# Interface edits in a nanobody against a bacterial HTH cro/C1-type domain

The target was a bacterial HTH cro/C1-type domain-containing protein.

Target sequence: MPKPRTQTGEKNLVSKHLIELRRKNNYSQRDLAYRLQLAGYDMDKNVITRIETNKRYVTDLELKALKEIFHVSYDYLIDGMEDSEETS

Starting nanobody (VHH) sequence, numbered sequentially along the chain: ELQLVESGGGLVQAGGSLTVSCAASGRTSGIIAMAWSRQAPGKERELVAGINSYGRKFYADTVKGRFTISRDNAKNTLYLQMNSLKPEDTAMYYCAALQYDPYDPGKLKVYWGQGTQVTVSG

A model of the two together, with the target as the first chain:
């Protein structure tokens, strides 16, 4: 069975948005991995690097970990869509 | 502001046991995880064990089976029970907490205590 990929062959939809979030927070990949590991998620620097370079699929557990760390929506992580400026 | 104060360090013989404690005080809301790290002279700080707000625990491979992390929510205190201590466990042990920044909720701030020295002789 072929595994799902984007039209350009990418393994995940999260890589660009993760890079943006990490840099916005002034985290190195090591800084992010450390925070994920402190929170009990088994995601080291290598996992982060492979997600960001689109060499790895992202599991739902990993999406949940990233949402918790960055306090953003799943829609942002997957699609890059900010929730509409309906926040007050 | 969140404050972390470690205690319980000391000198112990190889094969012995010791418990270190970390009391959290001040602004304790929004803590999503707490952990123990250690730093031996001339080495970088390494993560030893952690526990998240759901109670999930993790351990570095070098301490699995020998160290046990626990948390007393009523006392806001983190514990590390260290058994079968080796000279290689000699280090300054630091408590860390991961807490949401109240001014930037997308950001997590890491707080450190001052450390407590554990020395394993033999």
């Amino acid at each position: 069975m072929p595994k799902p990929r984007t039209q350009t062959g990418e393994k995940n939809l999260v890589s660009k948005h993760l890079i943006e979030l990490r840099r916005k927070n002034n985290y190195s990949q090591r800084d992010l991995a450390y925070r994920l590991q402190l929170a009990g998620y088994d995601m080291d620097k290598n996992v982060i690097t492979r997600i960001e370079t689109n060499k790895r699929y992202v599991t739902d557990l990993e999406l949940k970990a990233l949402k918790e760390i960055f306090h953003v929506s799943y829609d942002y992580l997957i699609d890059g869509m900010e929730d509409s400026e309906e926040t007050s | 502001e969140l404050q972390l104060v470690e205690s319980g360090g000391g000198l112990v013989q190889a094969g012995g046991s010791l418990t270190v404690s970390c009391a959290a005080s001040g602004r304790t809301s929004g803590i999503i995880a707490m952990a123990w790290s250690r730093q031996a002279p001339g080495k970088e700080r390494e993560l030893v064990a952690g526990i998240n707000s759901y109670g999930r625990k993790f351990y570095a491979d070098t301490v699995k089976g020998r160290f046990t992390i626990s948390r007393d929510n009523a006392k806001n205190t983190l514990y590390l029970q260290m058994n079968s201590l080796k000279p290689e466990d000699t280090a300054m042990y630091y408590c860390a907490a991961l807490q949401y920044d109240p001014y930037d909720p997308g950001k997590l701030k890491v707080y450190w205590g001052q450390g407590t020295q554990v020395t394993v002789s033999g």

All structures were computed rather than measured, as was every judgment of whether an edit strengthened, weakened or preserved binding.

## The CDRs around target Leu38 and Ala39

I51L left the predicted hold of the binder on the target about as it was in the starting design, which served as the first parent sequence. Neither the original Ile51 in CDR2 nor the leucine replacing it made a steady contact with the target. Exchanging one aliphatic isomer for another presumably changed little that the target could sense, and Ile51 was retained.

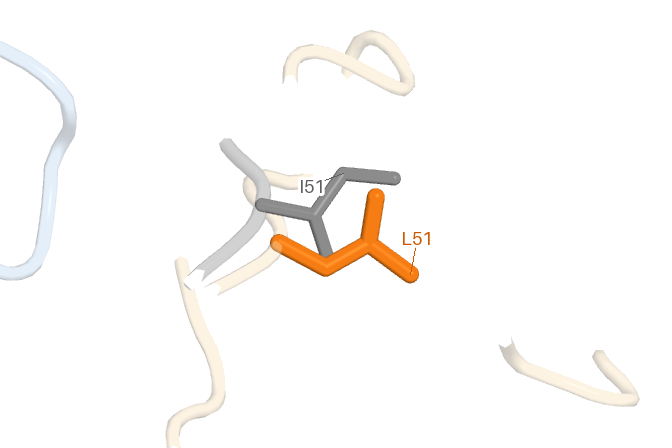
The I51L site, with no target residue close enough to draw; close-ups show the old side chain in gray, the new one in orange and target residues in blue. Throughout, dashed lines are the polar contacts of just the one model drawn; the text goes by what most predictions agree on, which may be fewer bonds.

With A33I/N52Q, binding was predicted to be compromised. In the parent sequence, Ala33 in CDR1 and Asn52 in CDR2 both rested against target Ala39, a helical residue. Both edits added bulk, for which a close approach to a small alanine may leave little room. The mutant could not be placed on the target with confidence, however, and the effects of the two edits could not be separated.

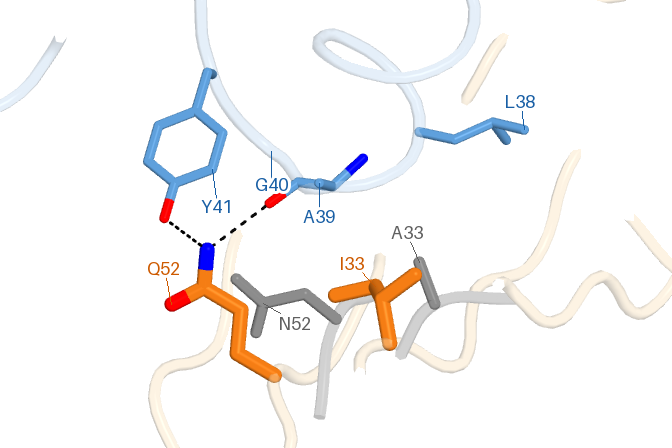
A33I/N52Q beside target Leu38, Ala39, Gly40 and Tyr41.

The P105Q/V110Y mutant was dropped, as it was computed to bind the target worse. In CDR3, Pro105 had only grazed target His71, whereas Val110 had lain against target Arg35 and Leu38. No reliable bound structure emerged for the mutant. A tyrosine ring may have been too large for the valine's place on the helix, although removing the proline could also have loosened the loop.

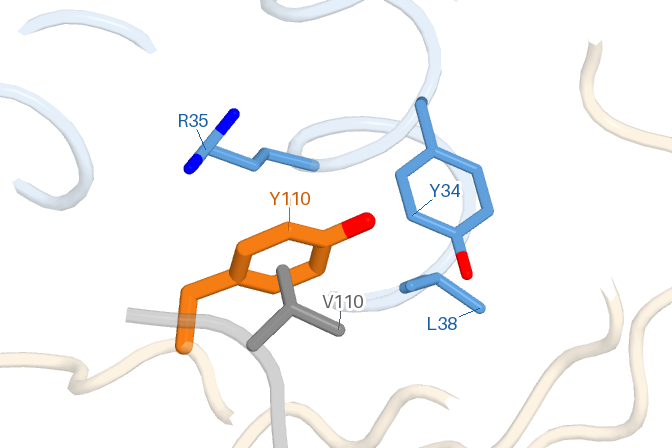
V110Y beside target Tyr34, Arg35 and Leu38.

N52L was flagged as probably looser in predicted binding than the parent sequence. Binder Asn52 had contacted target Ala39, but the mutant's position was too uncertain to assign contacts to leucine. This single edit showed that a change at position 52 could be costly on its own. A preference for a short, polar side chain would fit both this result and the earlier glutamine mutant, and the starting design remained the parent sequence.

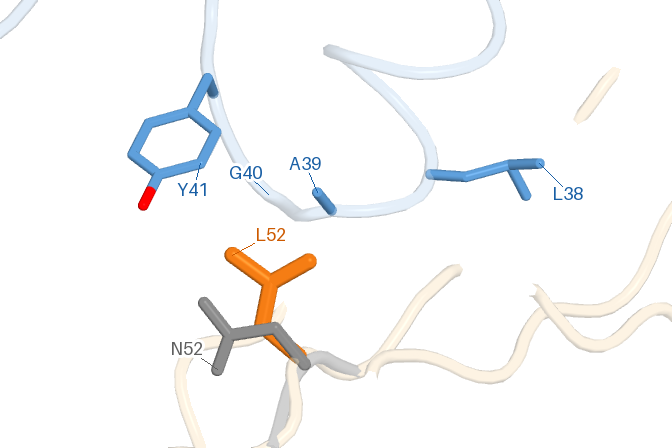
N52L laid onto the parent's pose, with target Leu38, Ala39, Gly40 and Tyr41.

## CDR3 at target Asn25, Tyr27 and Leu38

The A96I/K107H mutant showed greatly improved predicted binding and became the parent sequence. At the base of CDR3, Ala96 had made no steady contact, whereas the larger Ile96 reached target Leu38, joining binder Leu47, Phe58, Leu98 and Val110 around that hydrophobic side chain. Binder Lys107 had leaned on target Tyr27. His107 kept that contact, settled against target Asn25 as well, and formed hydrogen bonds to both the side chain and the backbone of the asparagine.

Better burial of target Leu38 and the polar contacts of a compact, fairly rigid imidazole were both plausible sources of the gain, but neither edit was tested alone. Binder Ala33 lost its close contact with target Ala39, a loss that was evidently tolerated.

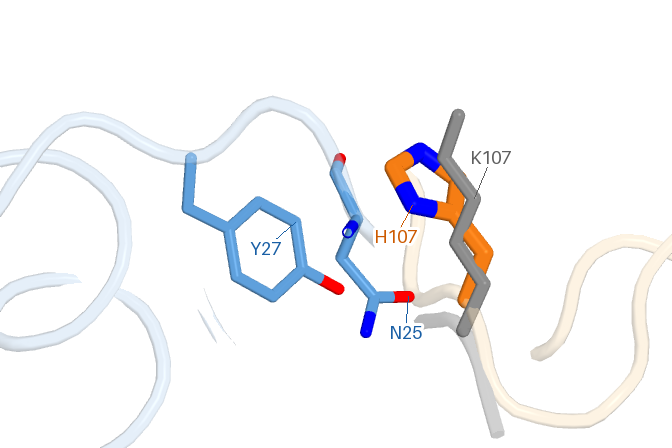
K107H beside target Asn25 and Tyr27.

## CDR1 and CDR2 near target Gly40

R56E left the modelled hold on the target far looser than that of the new parent sequence. Arg56 in CDR2 had formed a hydrogen bond to the backbone of target Gly40, in the loop just past the helix, and Glu56 made no lasting contact. Arginine can donate a hydrogen bond to a backbone carbonyl while a carboxylate cannot, which probably contributed to the loss. The effect also extended to CDR3, where His107 lost its side-chain hydrogen bond and close packing with target Asn25.

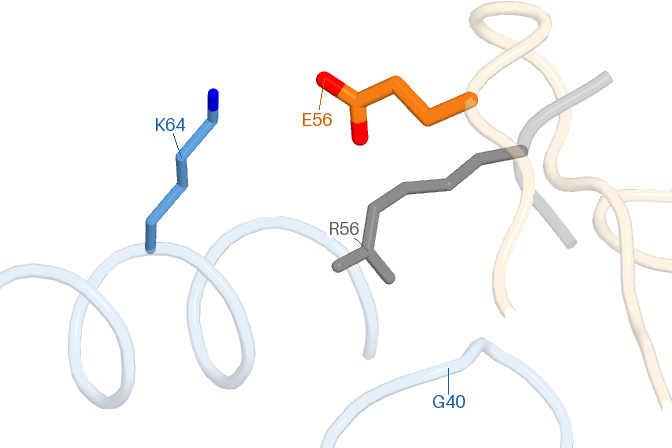
R56E with target Gly40 and Lys64.

With A33R, binding was expected to be severely compromised. Binder Ala33 by now only brushed target Leu38 and Ala39, and the arginine mutant gave no dependable model of the complex. A long, charged side chain was probably hard to accommodate beside this nonpolar patch. Together with the earlier isoleucine mutant, the result suggested that light contact at position 33 did not mean there was space to fill.

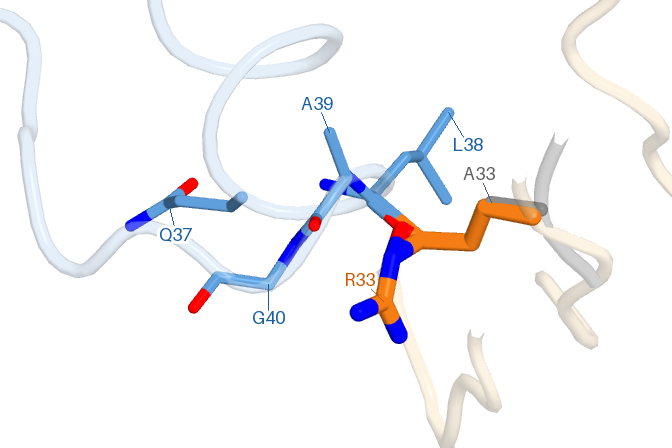
A33R beside target Gln37, Leu38, Ala39 and Gly40.

The R56N/F58M mutant was discarded, with much worse predicted binding. The shorter Asn56 did not reproduce the hydrogen bond from binder Arg56 to the backbone of target Gly40. Binder Phe58 had covered target Leu38 and Gly40, whereas Met58 only skimmed target Gln37. A new hydrogen bond from binder Asn52 to the backbone of target Ala39 did not compensate. The result agreed with R56E in suggesting a role for the reach of arginine, but the separate cost of losing the aromatic ring remained unknown.

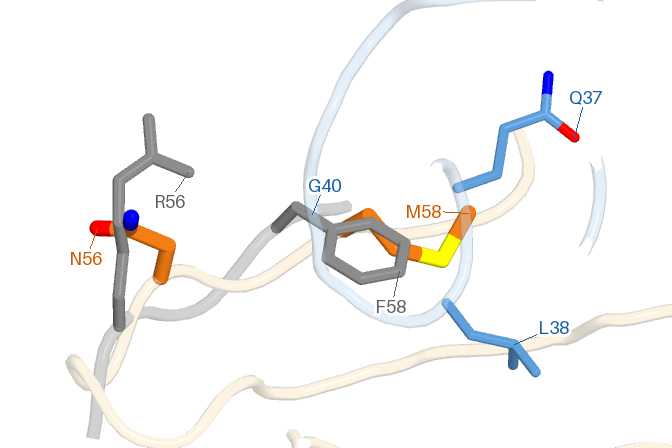
R56N/F58M beside target Gln37, Leu38 and Gly40.

## CDR3 between target Asn25 and Arg35

G106D/V110D was flagged in the predictions as far looser than the parent sequence. Binder Gly106 had made glancing contacts with target Asn25, Tyr27, Ile69 and Phe70, and binder Val110 had sat against target Arg35 and Leu38. The mutant had no well-defined binding mode. Although an aspartate might in principle pair with target Arg35, burying its charge beside target Leu38 could cost more than such a pair would return. The aspartate at position 106 may also have contributed.

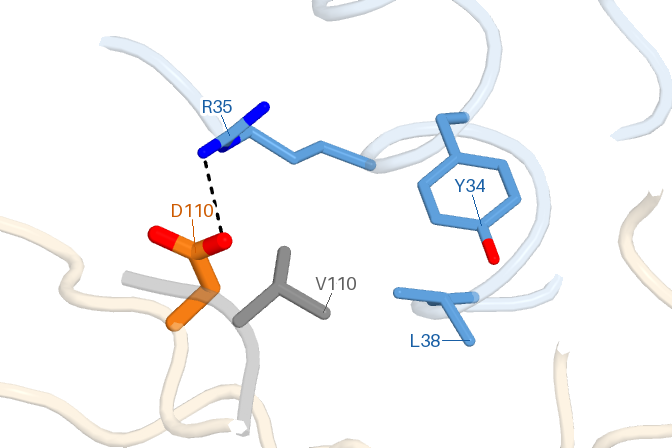
V110D beside target Tyr34, Arg35 and Leu38.

The G106T/V110W mutant showed sharply reduced computed binding and was not carried forward. The same two binder positions received uncharged residues this time, and again the complex could not be modelled reliably. Added charge was therefore not the only way to disturb this pair of sites. A β-branched threonine could have strained the loop at the former glycine, or tryptophan could have fitted poorly where valine had met target Arg35 and Leu38.

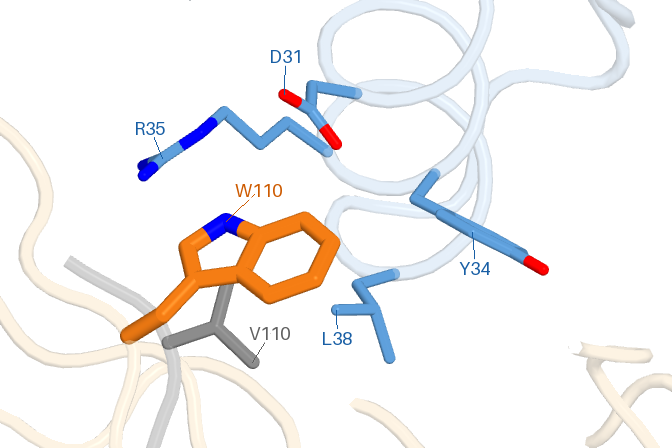
V110W beside target Asp31, Tyr34, Arg35 and Leu38.

K57P/G106S tightened the predicted hold on the target, and both edits entered the parent sequence. Position 57 in CDR2 made no steady target contact as either lysine or proline. In CDR3, the faint contacts of Gly106 gave way to a hydrogen bond from the backbone of Ser106 to target Asn25. Because this bond used the main chain, serine may have acted by favoring a suitable loop conformation. Proline might likewise have stiffened CDR2, so the gain could not be assigned to either edit.

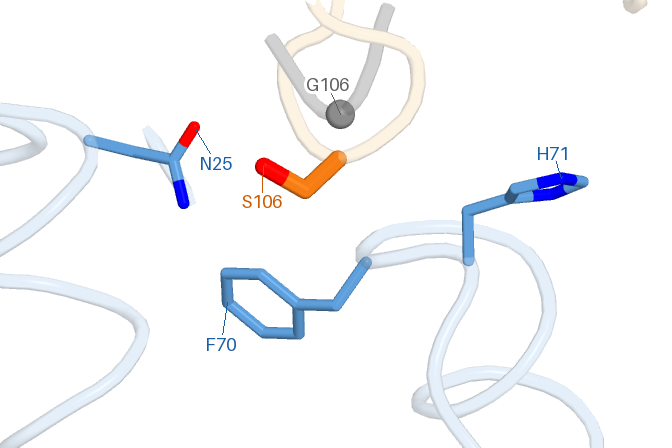
G106S beside target Asn25, Phe70 and His71.

With L98Y, binding was predicted to be greatly impaired. Leu98 in CDR3 had nestled against target Arg35 and Leu38, the same pair contacted by binder Val110, and no trustworthy placement was found for the tyrosine mutant. As this was a single edit, the loss could be traced to position 98. The site probably suited a moderately sized aliphatic group better than a longer, flat ring with a polar tip, and Leu98 was retained.

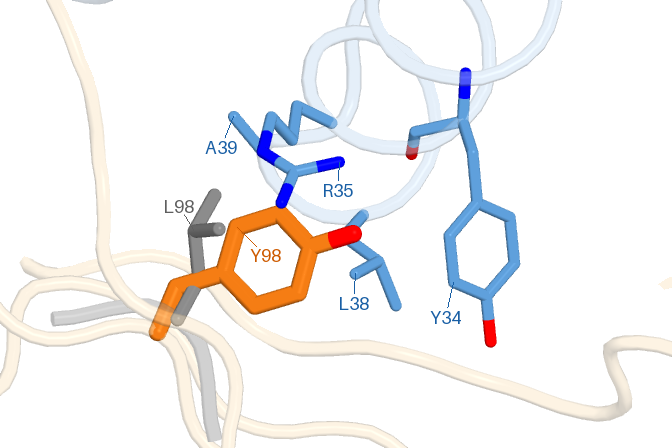
L98Y laid onto the parent's pose, with target Tyr34, Arg35, Leu38 and Ala39.

## CDR3 across target His71, Ile69 and Tyr27

The P105L mutant was kept as the new parent sequence, since it was computed to bind the target better. Binder Pro105 had by this stage come to rest against target His71, a loop residue, and Leu105 did the same. The contacts alone therefore did not explain the improvement. Leucine may have offered the imidazole a broader nonpolar surface, or released a backbone constraint imposed by proline.

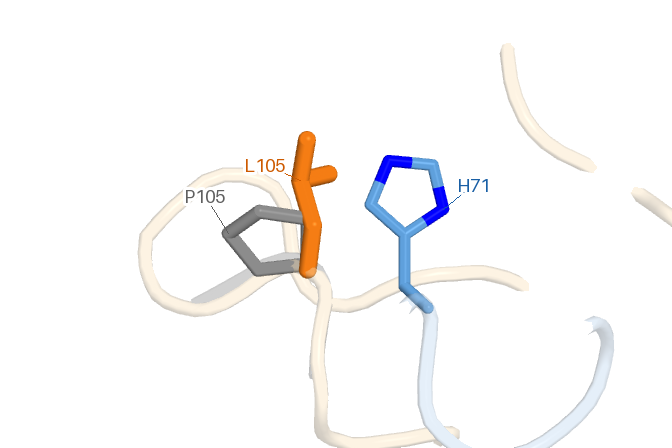
P105L beside target His71.

L108Y was flagged as far looser in modelled binding than the parent sequence. Binder Leu108 had formed hydrogen bonds through its backbone to target Tyr27 and Arg35 while fitting against target Ile69. The mutant's orientation on the target was uncertain. Although tyrosine has the same main-chain groups, its larger ring may have pushed this stretch of CDR3 away from its partners, so that a side-chain edit put backbone bonds at risk.

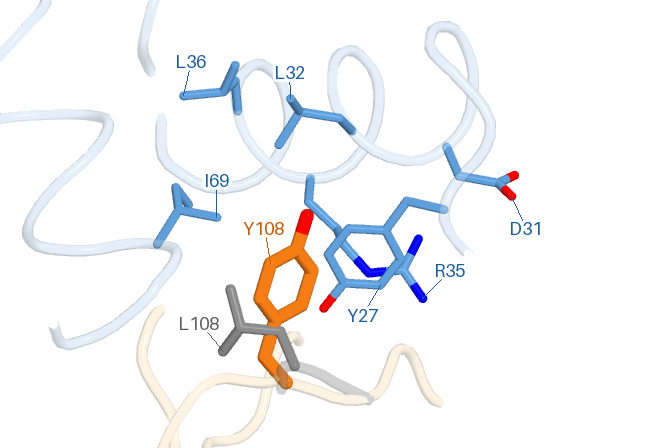
L108Y laid onto the parent's pose, with target residues including Tyr27, Arg35 and Ile69.

The Y100F/L108V mutant showed reduced predicted binding and was set aside. Binder Tyr100 had formed a hydrogen bond to the backbone of target Glu68. Phe100, lacking the hydroxyl, lost that bond and lay against target His71. Binder Val108 preserved the backbone hydrogen bonds to target Tyr27 and Arg35, but the shorter residue leaned on target Arg35 in place of Ile69. Either the missing polar bond or the missing hydrophobic contact could have accounted for the decline.

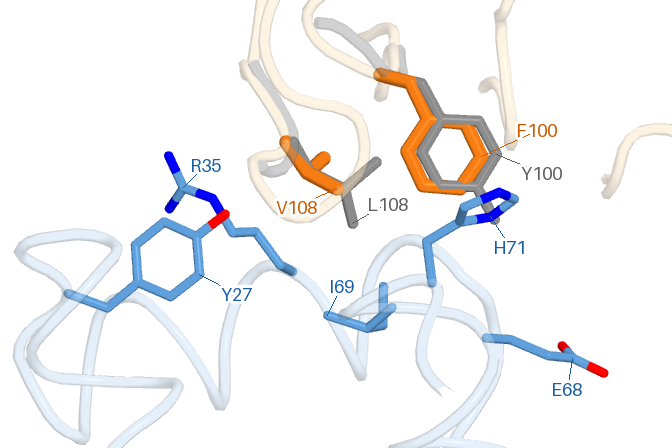
Y100F/L108V with target Tyr27, Arg35, Glu68, Ile69 and His71.

Y100R made the predicted hold on the target tighter than that of the parent sequence and was carried forward. Where binder Tyr100 had bonded to the backbone of target Glu68, Arg100 bonded to the backbones of both Glu68 and Ile69 and also lay against target His71. These backbone groups sit near the end of a helix, where exposed carbonyls would be expected to suit a positively charged hydrogen-bond donor. Elsewhere in CDR3, the backbone of His107 gained a hydrogen bond to target Asn25.

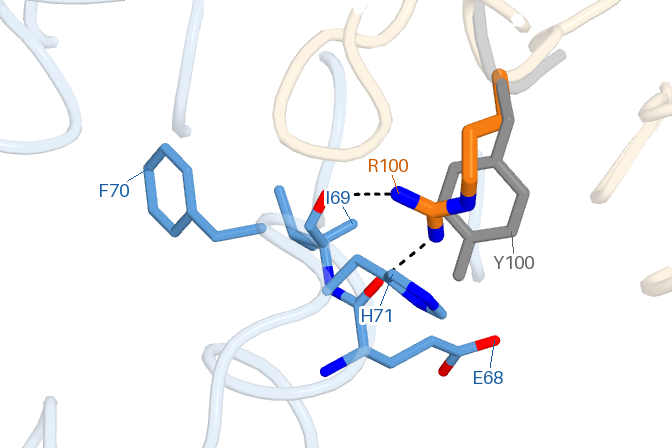
Y100R beside target Glu68, Ile69, Phe70 and His71.

With H107I/V110W, binding was expected to be much weaker. Binder His107 had engaged target Asn25 and Tyr27 through both hydrogen bonds and close packing, all of which Ile107 exchanged for a contact with target Lys24. Binder Trp110 kept the valine's contacts with target Arg35 and Leu38 and added target Tyr34.

The surrounding interface also shifted. Binder Leu47 traded target Gln37 for Tyr34, and binder Ala33 and Asn52 gained contacts with target Leu38 and Ala39, respectively. Meanwhile binder Phe58 lost target Gly40, and binder Ile96 lost target Leu38. The dismantled polar network and displacement by the bulky indole were both plausible causes of the loss.

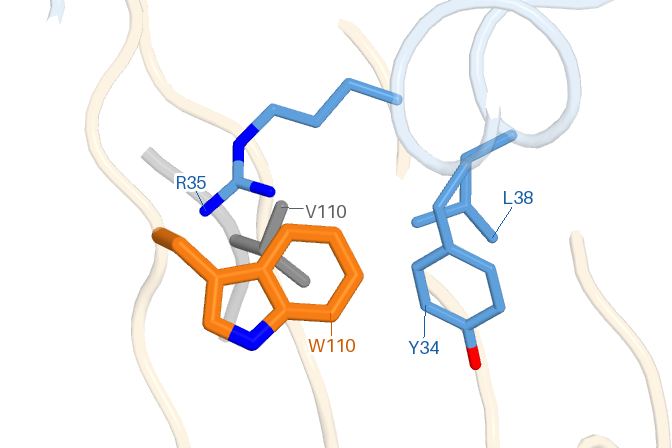
V110W beside target Tyr34, Arg35 and Leu38.

## The interface as a whole

The best design carried K57P/A96I/Y100R/P105L/G106S/K107H. It was predicted to bind far better than the starting design, and its interface was modelled with confidence.

Final sequence: ELQLVESGGGLVQAGGSLTVSCAASGRTSGIIAMAWSRQAPGKERELVAGINSYGRPFYADTVKGRFTISRDNAKNTLYLQMNSLKPEDTAMYYCIALQRDPYDLSHLKVYWGQGTQVTVSG

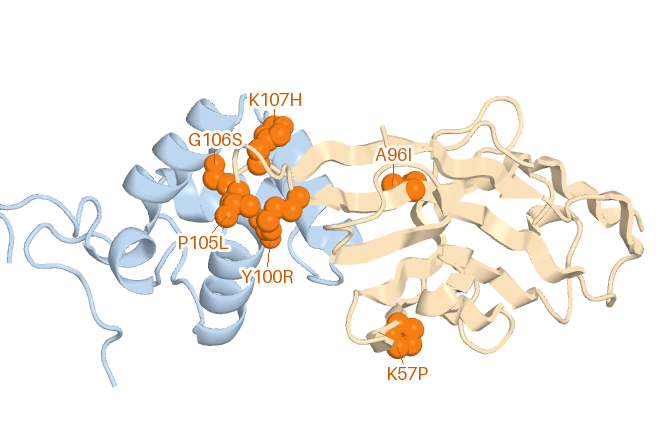
The whole final complex, with the target in pale blue, the binder in pale orange and side chains that differ from the start as orange spheres.

The predictions favored a binder that surrounded target Leu38 with well-fitting hydrophobic side chains. Binder Leu47, Phe58, Ile96, Leu98 and Val110 supplied these, while framework Trp112 met target Tyr34 on the same helix. Leucine was also favored at binder position 108, where it reached target Ile69 and bonded through its backbone to target Tyr27 and Arg35.

Around that core, the favored contacts were mostly polar. The best design used His107 to bond with target Asn25 and Tyr27, a small Ser106 to bond with target Lys24 and Asn25, and the unedited Asp104 to form a salt bridge with target Lys24. Single edits supported arginine at position 100, facing the backbone of target Glu68 and Ile69, and leucine at position 105, against target His71. Arginine was also preferred at binder position 56, although its bond to target Gly40 was not among the final contacts.

The predictions argued against larger residues at binder positions 33 and 52, an acidic residue at 56, and tyrosine at 98 or 108. They also disfavored aromatic or acidic replacements for binder Val110, methionine at 58 and isoleucine at 107, though these were seen only in double mutants. Overall, they favored keeping the CDR3 side chains against the target's Leu38 helix aliphatic and moderate in size, with hydrogen-bonding groups placed around them.